Design review of a nanobody against ribosomal protein uL23

A leucine at the very end of the target sequence is the most distinctive residue of this site, offering a binder both a nonpolar side chain and a backbone open to hydrogen bonding. The target is the large ribosomal subunit protein uL23 from Caldivirga maquilingensis, and the binder is a nanobody of 125 residues. All structures and outcomes here are computed, and none has been confirmed by experiment.

Target sequence: MSTQPIITRFVLTEKAIRLAEKENTLTIVVPRSVNKKVIKDYVEKAYKVKVIDVRTLITMEGEKKAYVRLSSENNAIELLTNLGLL

Starting nanobody: DVQLVESGGGLVQPGGSLRLSCAASGFTISSNAMGWFRQAPGKEREFIGAIKANGDKAYYADSEQGRFTISRDNSKNTLYLQMNSLRPEDTAVYYCAKSKYRLTRYRSTSFYDYWGQGTLVTVSS

Computed backbone of the complex, before any changes:
Amino acid sequence: MSTQPIITRFVLTEKAIRLAEKENTLTIVVPRSVNKKVIKDYVEKAYKVKVIDVRTLITMEGEKKAYVRLSSENNAIELLTNLGLL
Amino acid sequence: DVQLVESGGGLVQPGGSLRLSCAASGFTISSNAMGWFRQAPGKEREFIGAIKANGDKAYYADSEQGRFTISRDNSKNTLYLQMNSLRPEDTAVYYCAKSKYRLTRYRSTSFYDYWGQGTLVTVSS
Repeated sequence: MSTQPIITRFVLTEKAIRLAEKENTLTIVVPRSVNKKVIKDYVEKAYKVKVIDVRTLITMEGEKKAYVRLSSENNAIELLTNLGLL
Repeated sequence: DVQLVESGGGLVQPGGSLRLSCAASGFTISSNAMGWFRQAPGKEREFIGAIKANGDKAYYADSEQGRFTISRDNSKNTLYLQMNSLRPEDTAVYYCAKSKYRLTRYRSTSFYDYWGQGTLVTVSS
């Protein structure tokens, strides 16, 4: 169970990419039941990065969106590029 | 050193057609998304559309109403903009641009790192 992917999708809107460029922050959608600690631990393990902050909100559509800021030692744009998303 | 050179602009009557070319050097045109923008006097650069890396899939601003077609000829390292049913409102300097990224749909100029000098299109009777 804990080895299952928790990221429903990466948000790749212009705003999300601007956050990645300017704030070193990934924008993702996760299940509503997943908390900030689970998000941090998953992202760090799955992508071999250090996460310094996670913020979450529930959208009007009822999804949990997370903003995952990476340590300056990591680069959100490079991560997205390596995943084939940019 | 990346360079983009637009050509094919000129004077055309309303209802006419024009094909713009963008010759690229310093990179392989299929390796990045490429976009077309225009700038009318006194206005901000306006996104027209873009074509993604490694393909012929293009995305257009809703405002162009299907009149424009973006294509790429990889053998000539050249991007094209076919413009049909031109109107006086289409009068502008037209720019091609290289995206920082492989995927398209990004309308903001901040997603494009290299720009041509532009080619003027004037639509007037």

Residues are numbered sequentially along each chain, with no antibody scheme. On the target, L12 and the tail of G84, L85 and L86 lie in loops, while E14, I17, R18, E21 and I77 lie in helices.

The starting binder reaches this surface through its CDR3 loop, where every change below falls. Its K100 forms a salt bridge with target E21, its Y101, L103, Y106 and F111 supply the packing, and its backbone forms hydrogen bonds to target L86 and E14. Each mutant is made from and compared with the baseline, meaning the best design so far.

The R107→S mutant is predicted to associate with the target about as readily as the baseline. Binder R107 holds target E14 through its backbone, and serine keeps that hydrogen bond while adding another from its hydroxyl. The extra bond brings no evident benefit, so R107 stays.

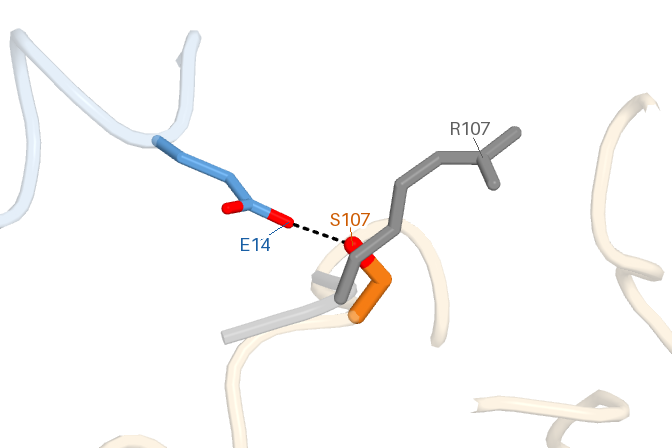
R107→S beside target E14, with the old side chain in gray, the new one in orange and target residues in blue. Dashes in these pictures mark polar contacts in a single prediction; the text follows the consensus of the predictions, so the two can differ.

The binder carrying Y106→L roughly matches the baseline in modelled binding. The tyrosine hydrogen-bonds to the backbone of target L12 and rests against E14, I17 and L86, whereas leucine keeps only the packing with E14 and I17. Elsewhere, binder F111 gains target E21 and binder L103 loses target L85. The ring and its hydroxyl appear dispensable, but the change is not adopted.

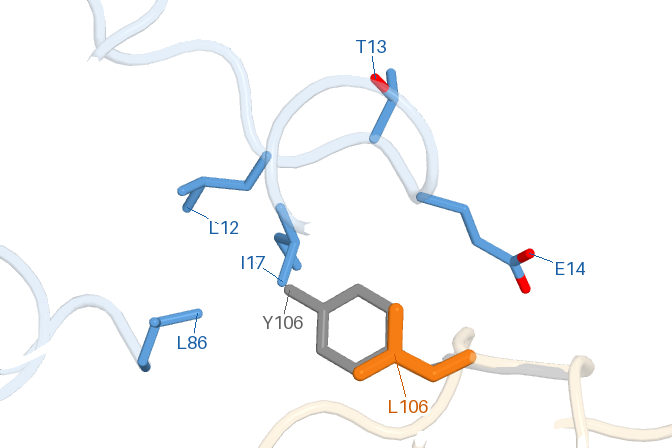
Y106→L with target L12, T13, E14, I17 and L86.

With R102→L, the nanobody is expected to bind far less strongly than the baseline. Binder R102 pairs its backbone with that of target L86, and the mutant has no reliable placement on the target. Leucine could make the same backbone bond, so the contacts do not explain the loss.

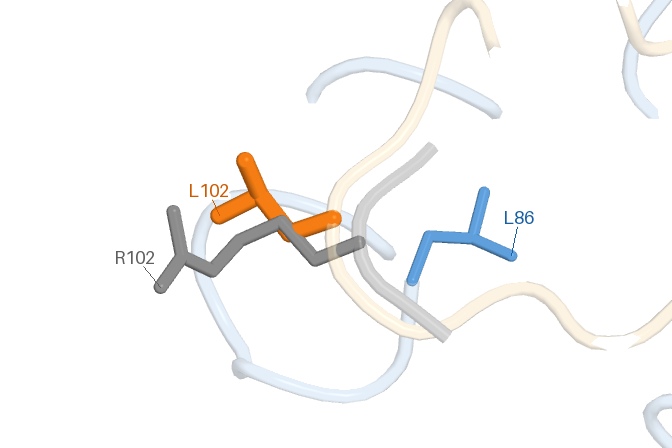
R102→L beside target L86.

The L103→F mutant is predicted to associate far less readily than the baseline. Binder L103 nestles against target L85 and L86 and shares a backbone hydrogen bond with L86. Phenylalanine yields no trustworthy complex. It is also nonpolar, so the trouble may be fitting a larger, rigid ring against the tail.

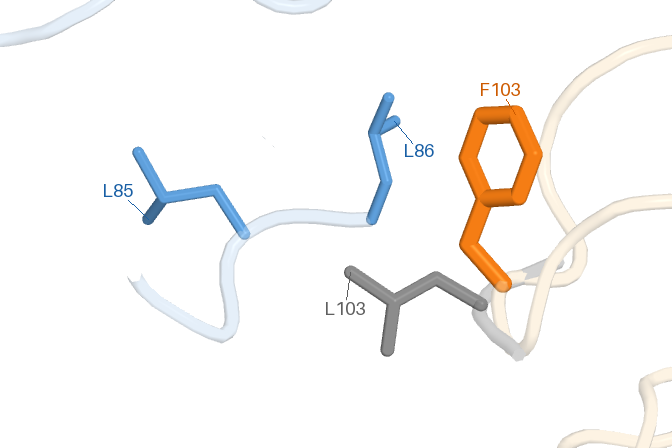
L103→F laid onto the baseline's pose, with target L85 and L86.

Carrying Y106→K, the binder falls far short of the baseline in computed binding. Its position on the target becomes uncertain, leaving no new contacts to inspect. Lysine might seem a partner for target E14, but the tyrosine also covers target I17 and L86, where a charge is probably costly to bury.

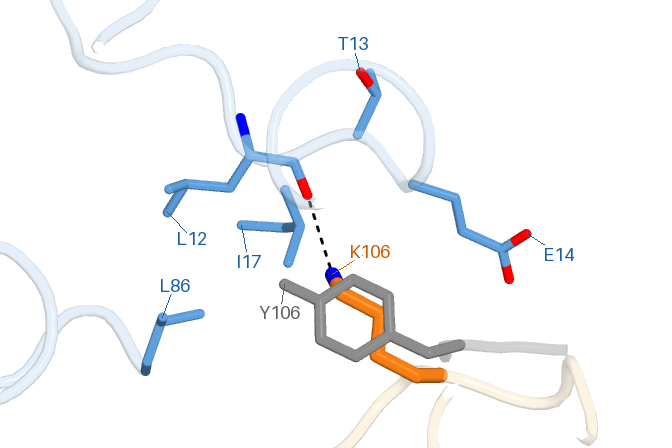
Y106→K with target L12, T13, E14, I17 and L86.

For Y101→M, predicted binding is much weaker than the baseline's. Binder Y101 spans target I17, I77 and L86 and hydrogen-bonds to E21, linking the helical part of the site to the tail. Methionine has neither the flat ring nor the hydroxyl, and either loss could explain why the mutant finds no convincing fit.

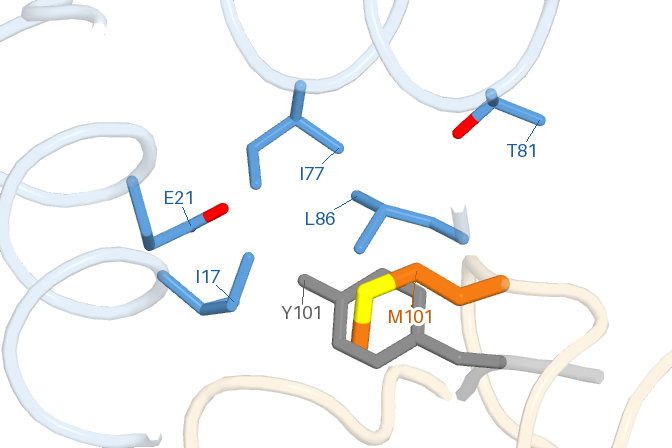
Y101→M among target I17, E21, I77, T81 and L86.

The F111→W mutant is modelled as associating much less readily than the baseline. Binder F111 lies against target E14 and I17 on the face of a helix. With tryptophan the binding mode is unresolved, perhaps because the wider ring cannot sit in the same space.

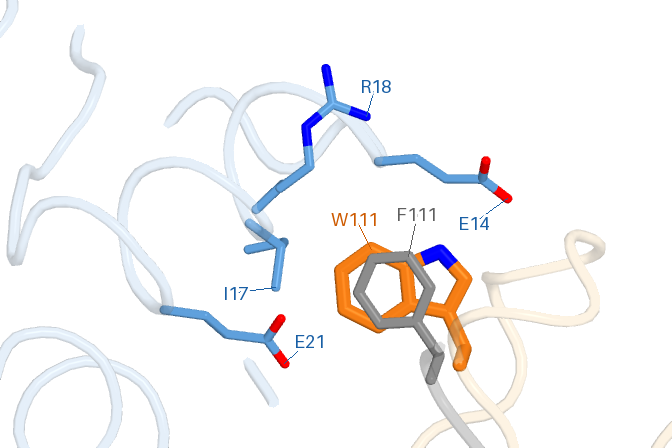
F111→W facing target E14, I17, R18 and E21.

The binder with Y106→G is predicted to underperform the baseline by a wide margin. Glycine removes the whole side chain that covers target E14, I17 and L86, and no dependable complex emerges. Lost packing and a more flexible loop are both plausible causes.

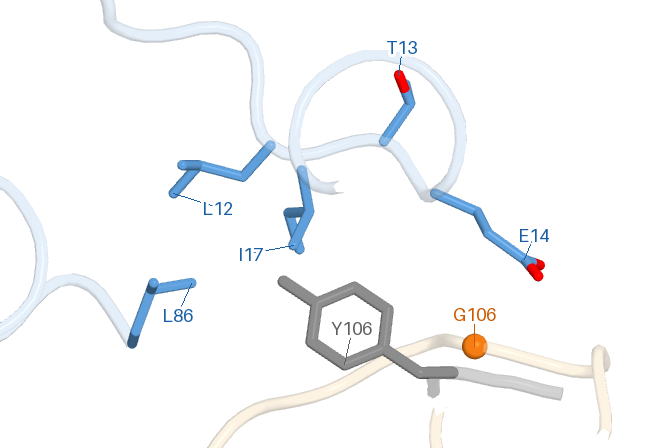
Y106→G with target L12, T13, E14, I17 and L86.

With L103→Y, the nanobody is expected to bind far less strongly than the baseline. The leucine's fit against target L85 and L86 gives way to an uncertain arrangement. Tyrosine and phenylalanine fare alike, which points to the aromatic ring as the likely problem, with or without a hydroxyl.

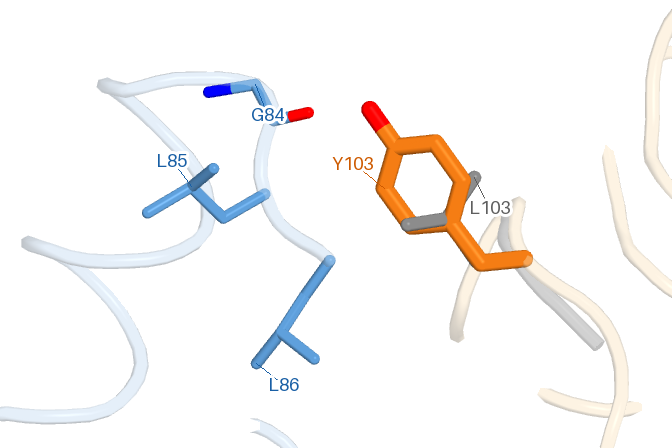
L103→Y laid onto the baseline's pose, with target G84, L85 and L86.

The Y101→T mutant is computed to associate far less readily than the baseline, and it cannot be placed with confidence. Threonine retains a hydroxyl, but it is probably too short to reach target E21 or to bridge I17, I77 and L86. Together with the methionine result, this suggests that the position needs tyrosine's combination of reach, surface and hydrogen bonding.

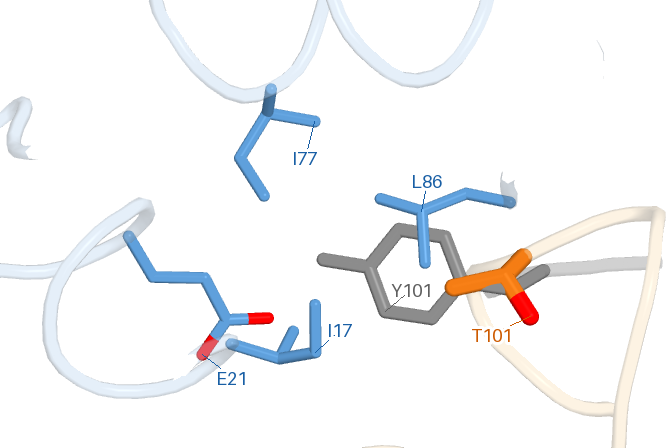
Y101→T laid onto the baseline's pose, with target I17, E21, I77 and L86.

Carrying Y106→N, the binder greatly underperforms the baseline in predicted binding. Asparagine could in principle replace the hydrogen bond to target L12, but it offers I17 little nonpolar surface, and the complex is left poorly defined. Since leucine is tolerated here while lysine, glycine and asparagine are not, hydrophobic bulk seems to be the requirement.

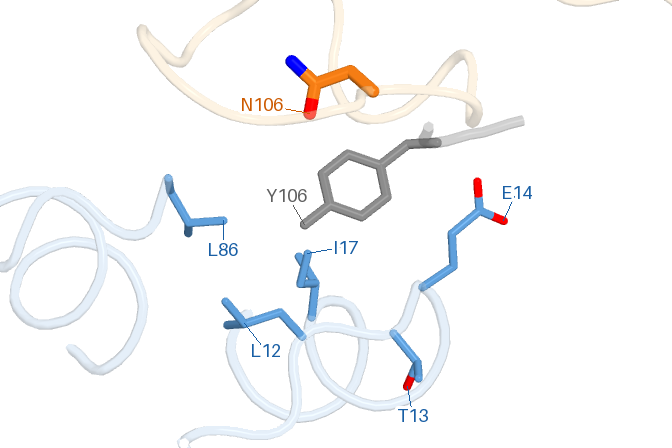
Y106→N with target L12, T13, E14, I17 and L86.

For T104→V, predicted binding is stronger than the baseline's. Binder T104 has no consistent contact with the target, whereas valine leans on target L86. Binder F111 also picks up target E21, and binder L103 lets go of target L85. Valine has nearly the shape of threonine with a methyl in place of the hydroxyl, which probably suits the neighboring leucine without adding much bulk. This mutant becomes the baseline, and V104 is carried forward.

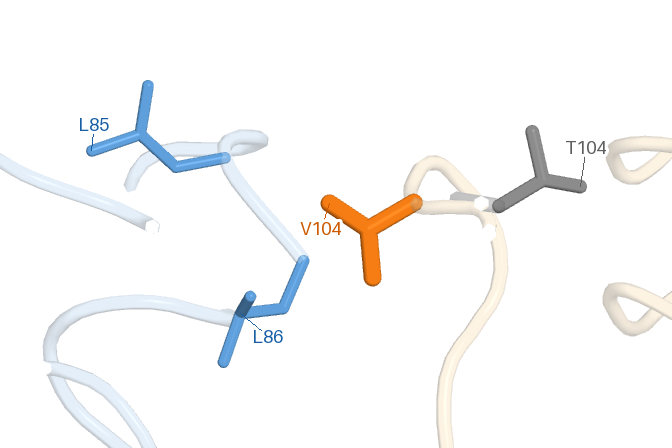
T104→V beside target L85 and L86.

The L103→K mutant is expected to associate less readily than the new baseline. Here the leucine packs against target L86 and bonds to its backbone. Lysine lies along both L85 and L86, but the backbone bond disappears, as does the contact between binder F111 and target E21. A flexible chain may fit where the rings do not, while its charge remains a poor match for the tail's side chains. L103 stays.

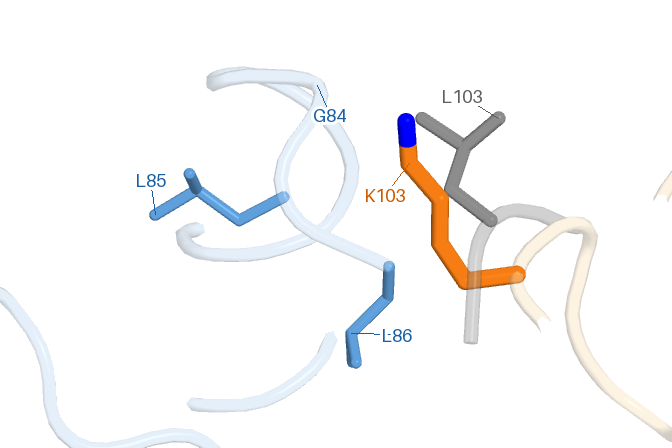
L103→K beside target G84, L85 and L86.

The binder carrying R107→S, now alongside V104, underperforms the baseline in modelled binding. Serine again keeps the backbone bond to target E14 and adds its own, but this time binder S108 loses its backbone bond to E14. That loss may explain why a change that is neutral in the starting design carries a cost here. R107 is retained.

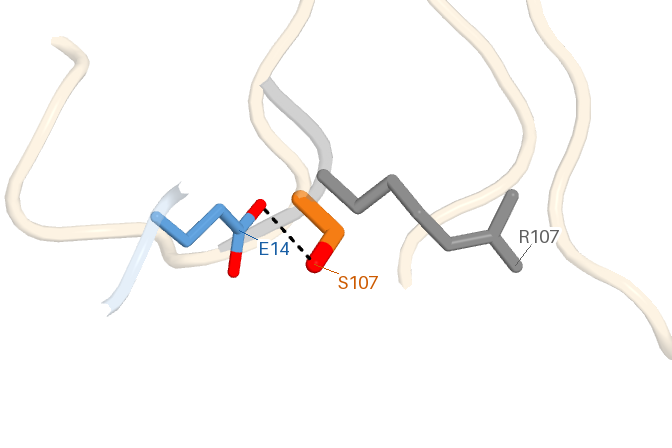
R107→S beside target E14.

With F111→R, the nanobody is predicted to bind much less strongly than the baseline. The phenylalanine now touches target E14, I17 and E21. Although those glutamates could pair with arginine, the mutant has no credible bound arrangement. Taken with the tryptophan result, this suggests that the helix face suits a nonpolar ring of modest size.

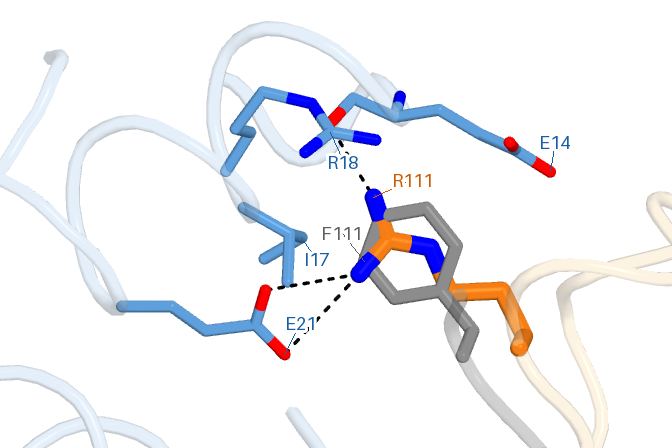
F111→R facing target E14, I17, R18 and E21.

The Y106→L mutant, this time with V104 present, is predicted to associate more readily than the baseline. The tyrosine bonds to the backbone of target L12 and packs against E14 and I17, while leucine touches only E14. The gains are at its neighbors in the binder: Y101 adds packing with target E21, L103 regains target L85, and V104 reaches target L12. A smaller hydrophobic residue may let the loop settle differently, with valine taking up the contact with L12. That would fit the lack of benefit when position 104 is threonine. L106 joins V104 in the baseline.

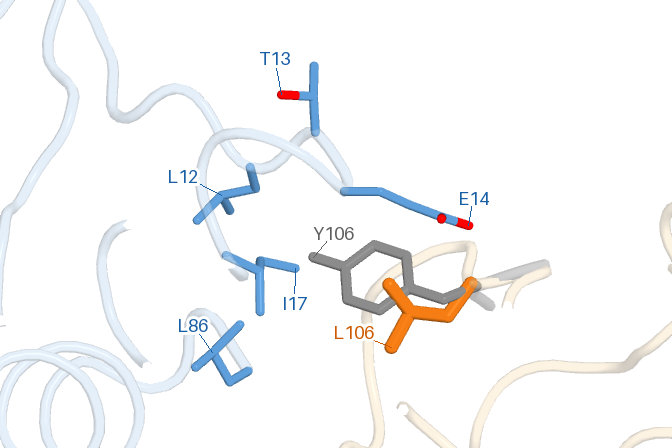
Y106→L with target L12, T13, E14, I17 and L86.

Carrying R102→K, the binder about matches the baseline in computed binding. Lysine preserves the backbone hydrogen bond to target L86, so another long, positively charged residue appears able to stand in for arginine. With nothing gained, R102 remains.

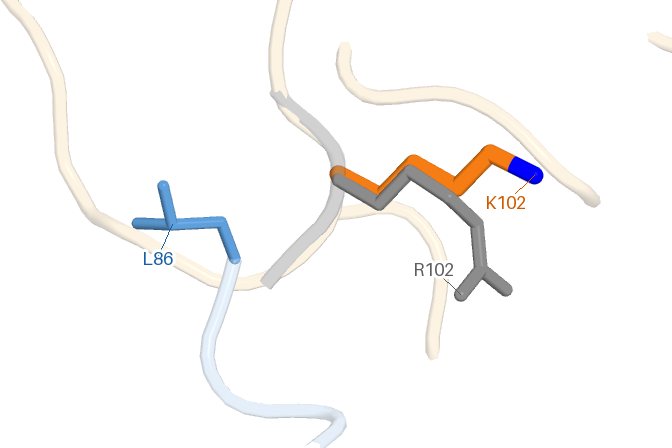
R102→K beside target L86.

For R102→I, expected binding is far weaker than the baseline's. The complex is too uncertain to tell whether the backbone bond to target L86 survives. Leucine and isoleucine both fare poorly here while lysine is tolerated, so a long, charged side chain may support the loop's shape or its attraction to the acidic site. The contacts alone do not settle this.

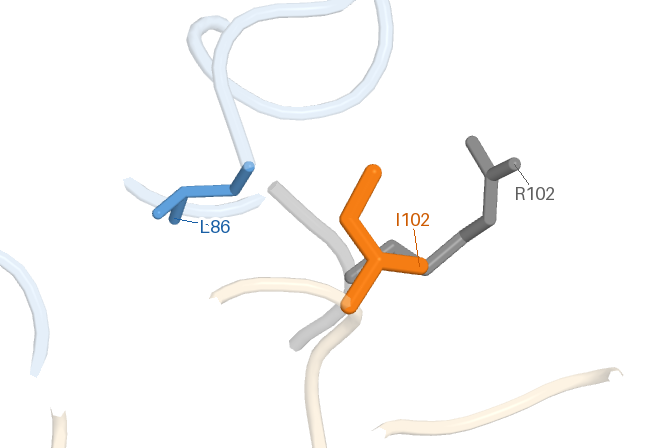
R102→I beside target L86.

The best design overall carries T104→V/Y106→L. Its predicted binding is far better than that of the starting nanobody, though confidence in the modelled interface is only moderate.

Final nanobody: DVQLVESGGGLVQPGGSLRLSCAASGFTISSNAMGWFRQAPGKEREFIGAIKANGDKAYYADSEQGRFTISRDNSKNTLYLQMNSLRPEDTAVYYCAKSKYRLVRLRSTSFYDYWGQGTLVTVSS

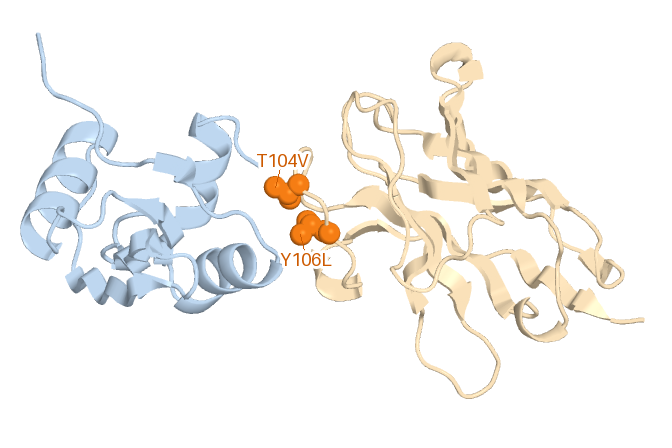
The whole final complex, with the target in pale blue, the binder in pale orange and the side chains of T104→V/Y106→L as orange spheres.

Against this target, the predictions favor a CDR3 that covers the nonpolar patch of L12, I17, I77, L85 and L86 and makes polar contacts around it. On the binder, they favor tyrosine at 101 to bridge the helices and tail, and phenylalanine at 111 to lie across target E14, I17, R18 and E21. Between these, they favor aliphatic side chains: L103 against target L85 and L86, V104 against target L12, I17 and L86, and L106 against target E14, the last improving on tyrosine only with V104 present. Position 102 pairs its backbone with target L86 and accepts arginine or lysine. Around the edge, binder K100 pairs with target E21, the backbone of binder R107 bonds to target E14, and binder S110 bonds to target R18, although no mutant tests K100 or S110.

The predictions disfavor methionine or threonine at binder position 101, branched nonpolar residues at 102, aromatic rings or lysine at 103, lysine, asparagine or glycine at 106, and tryptophan or arginine at 111. They give no reward for the extra hydrogen bond from serine at 107. What they reward is nonpolar side chains sized to fit together, so a neutral change deserves another look once a neighbor has changed.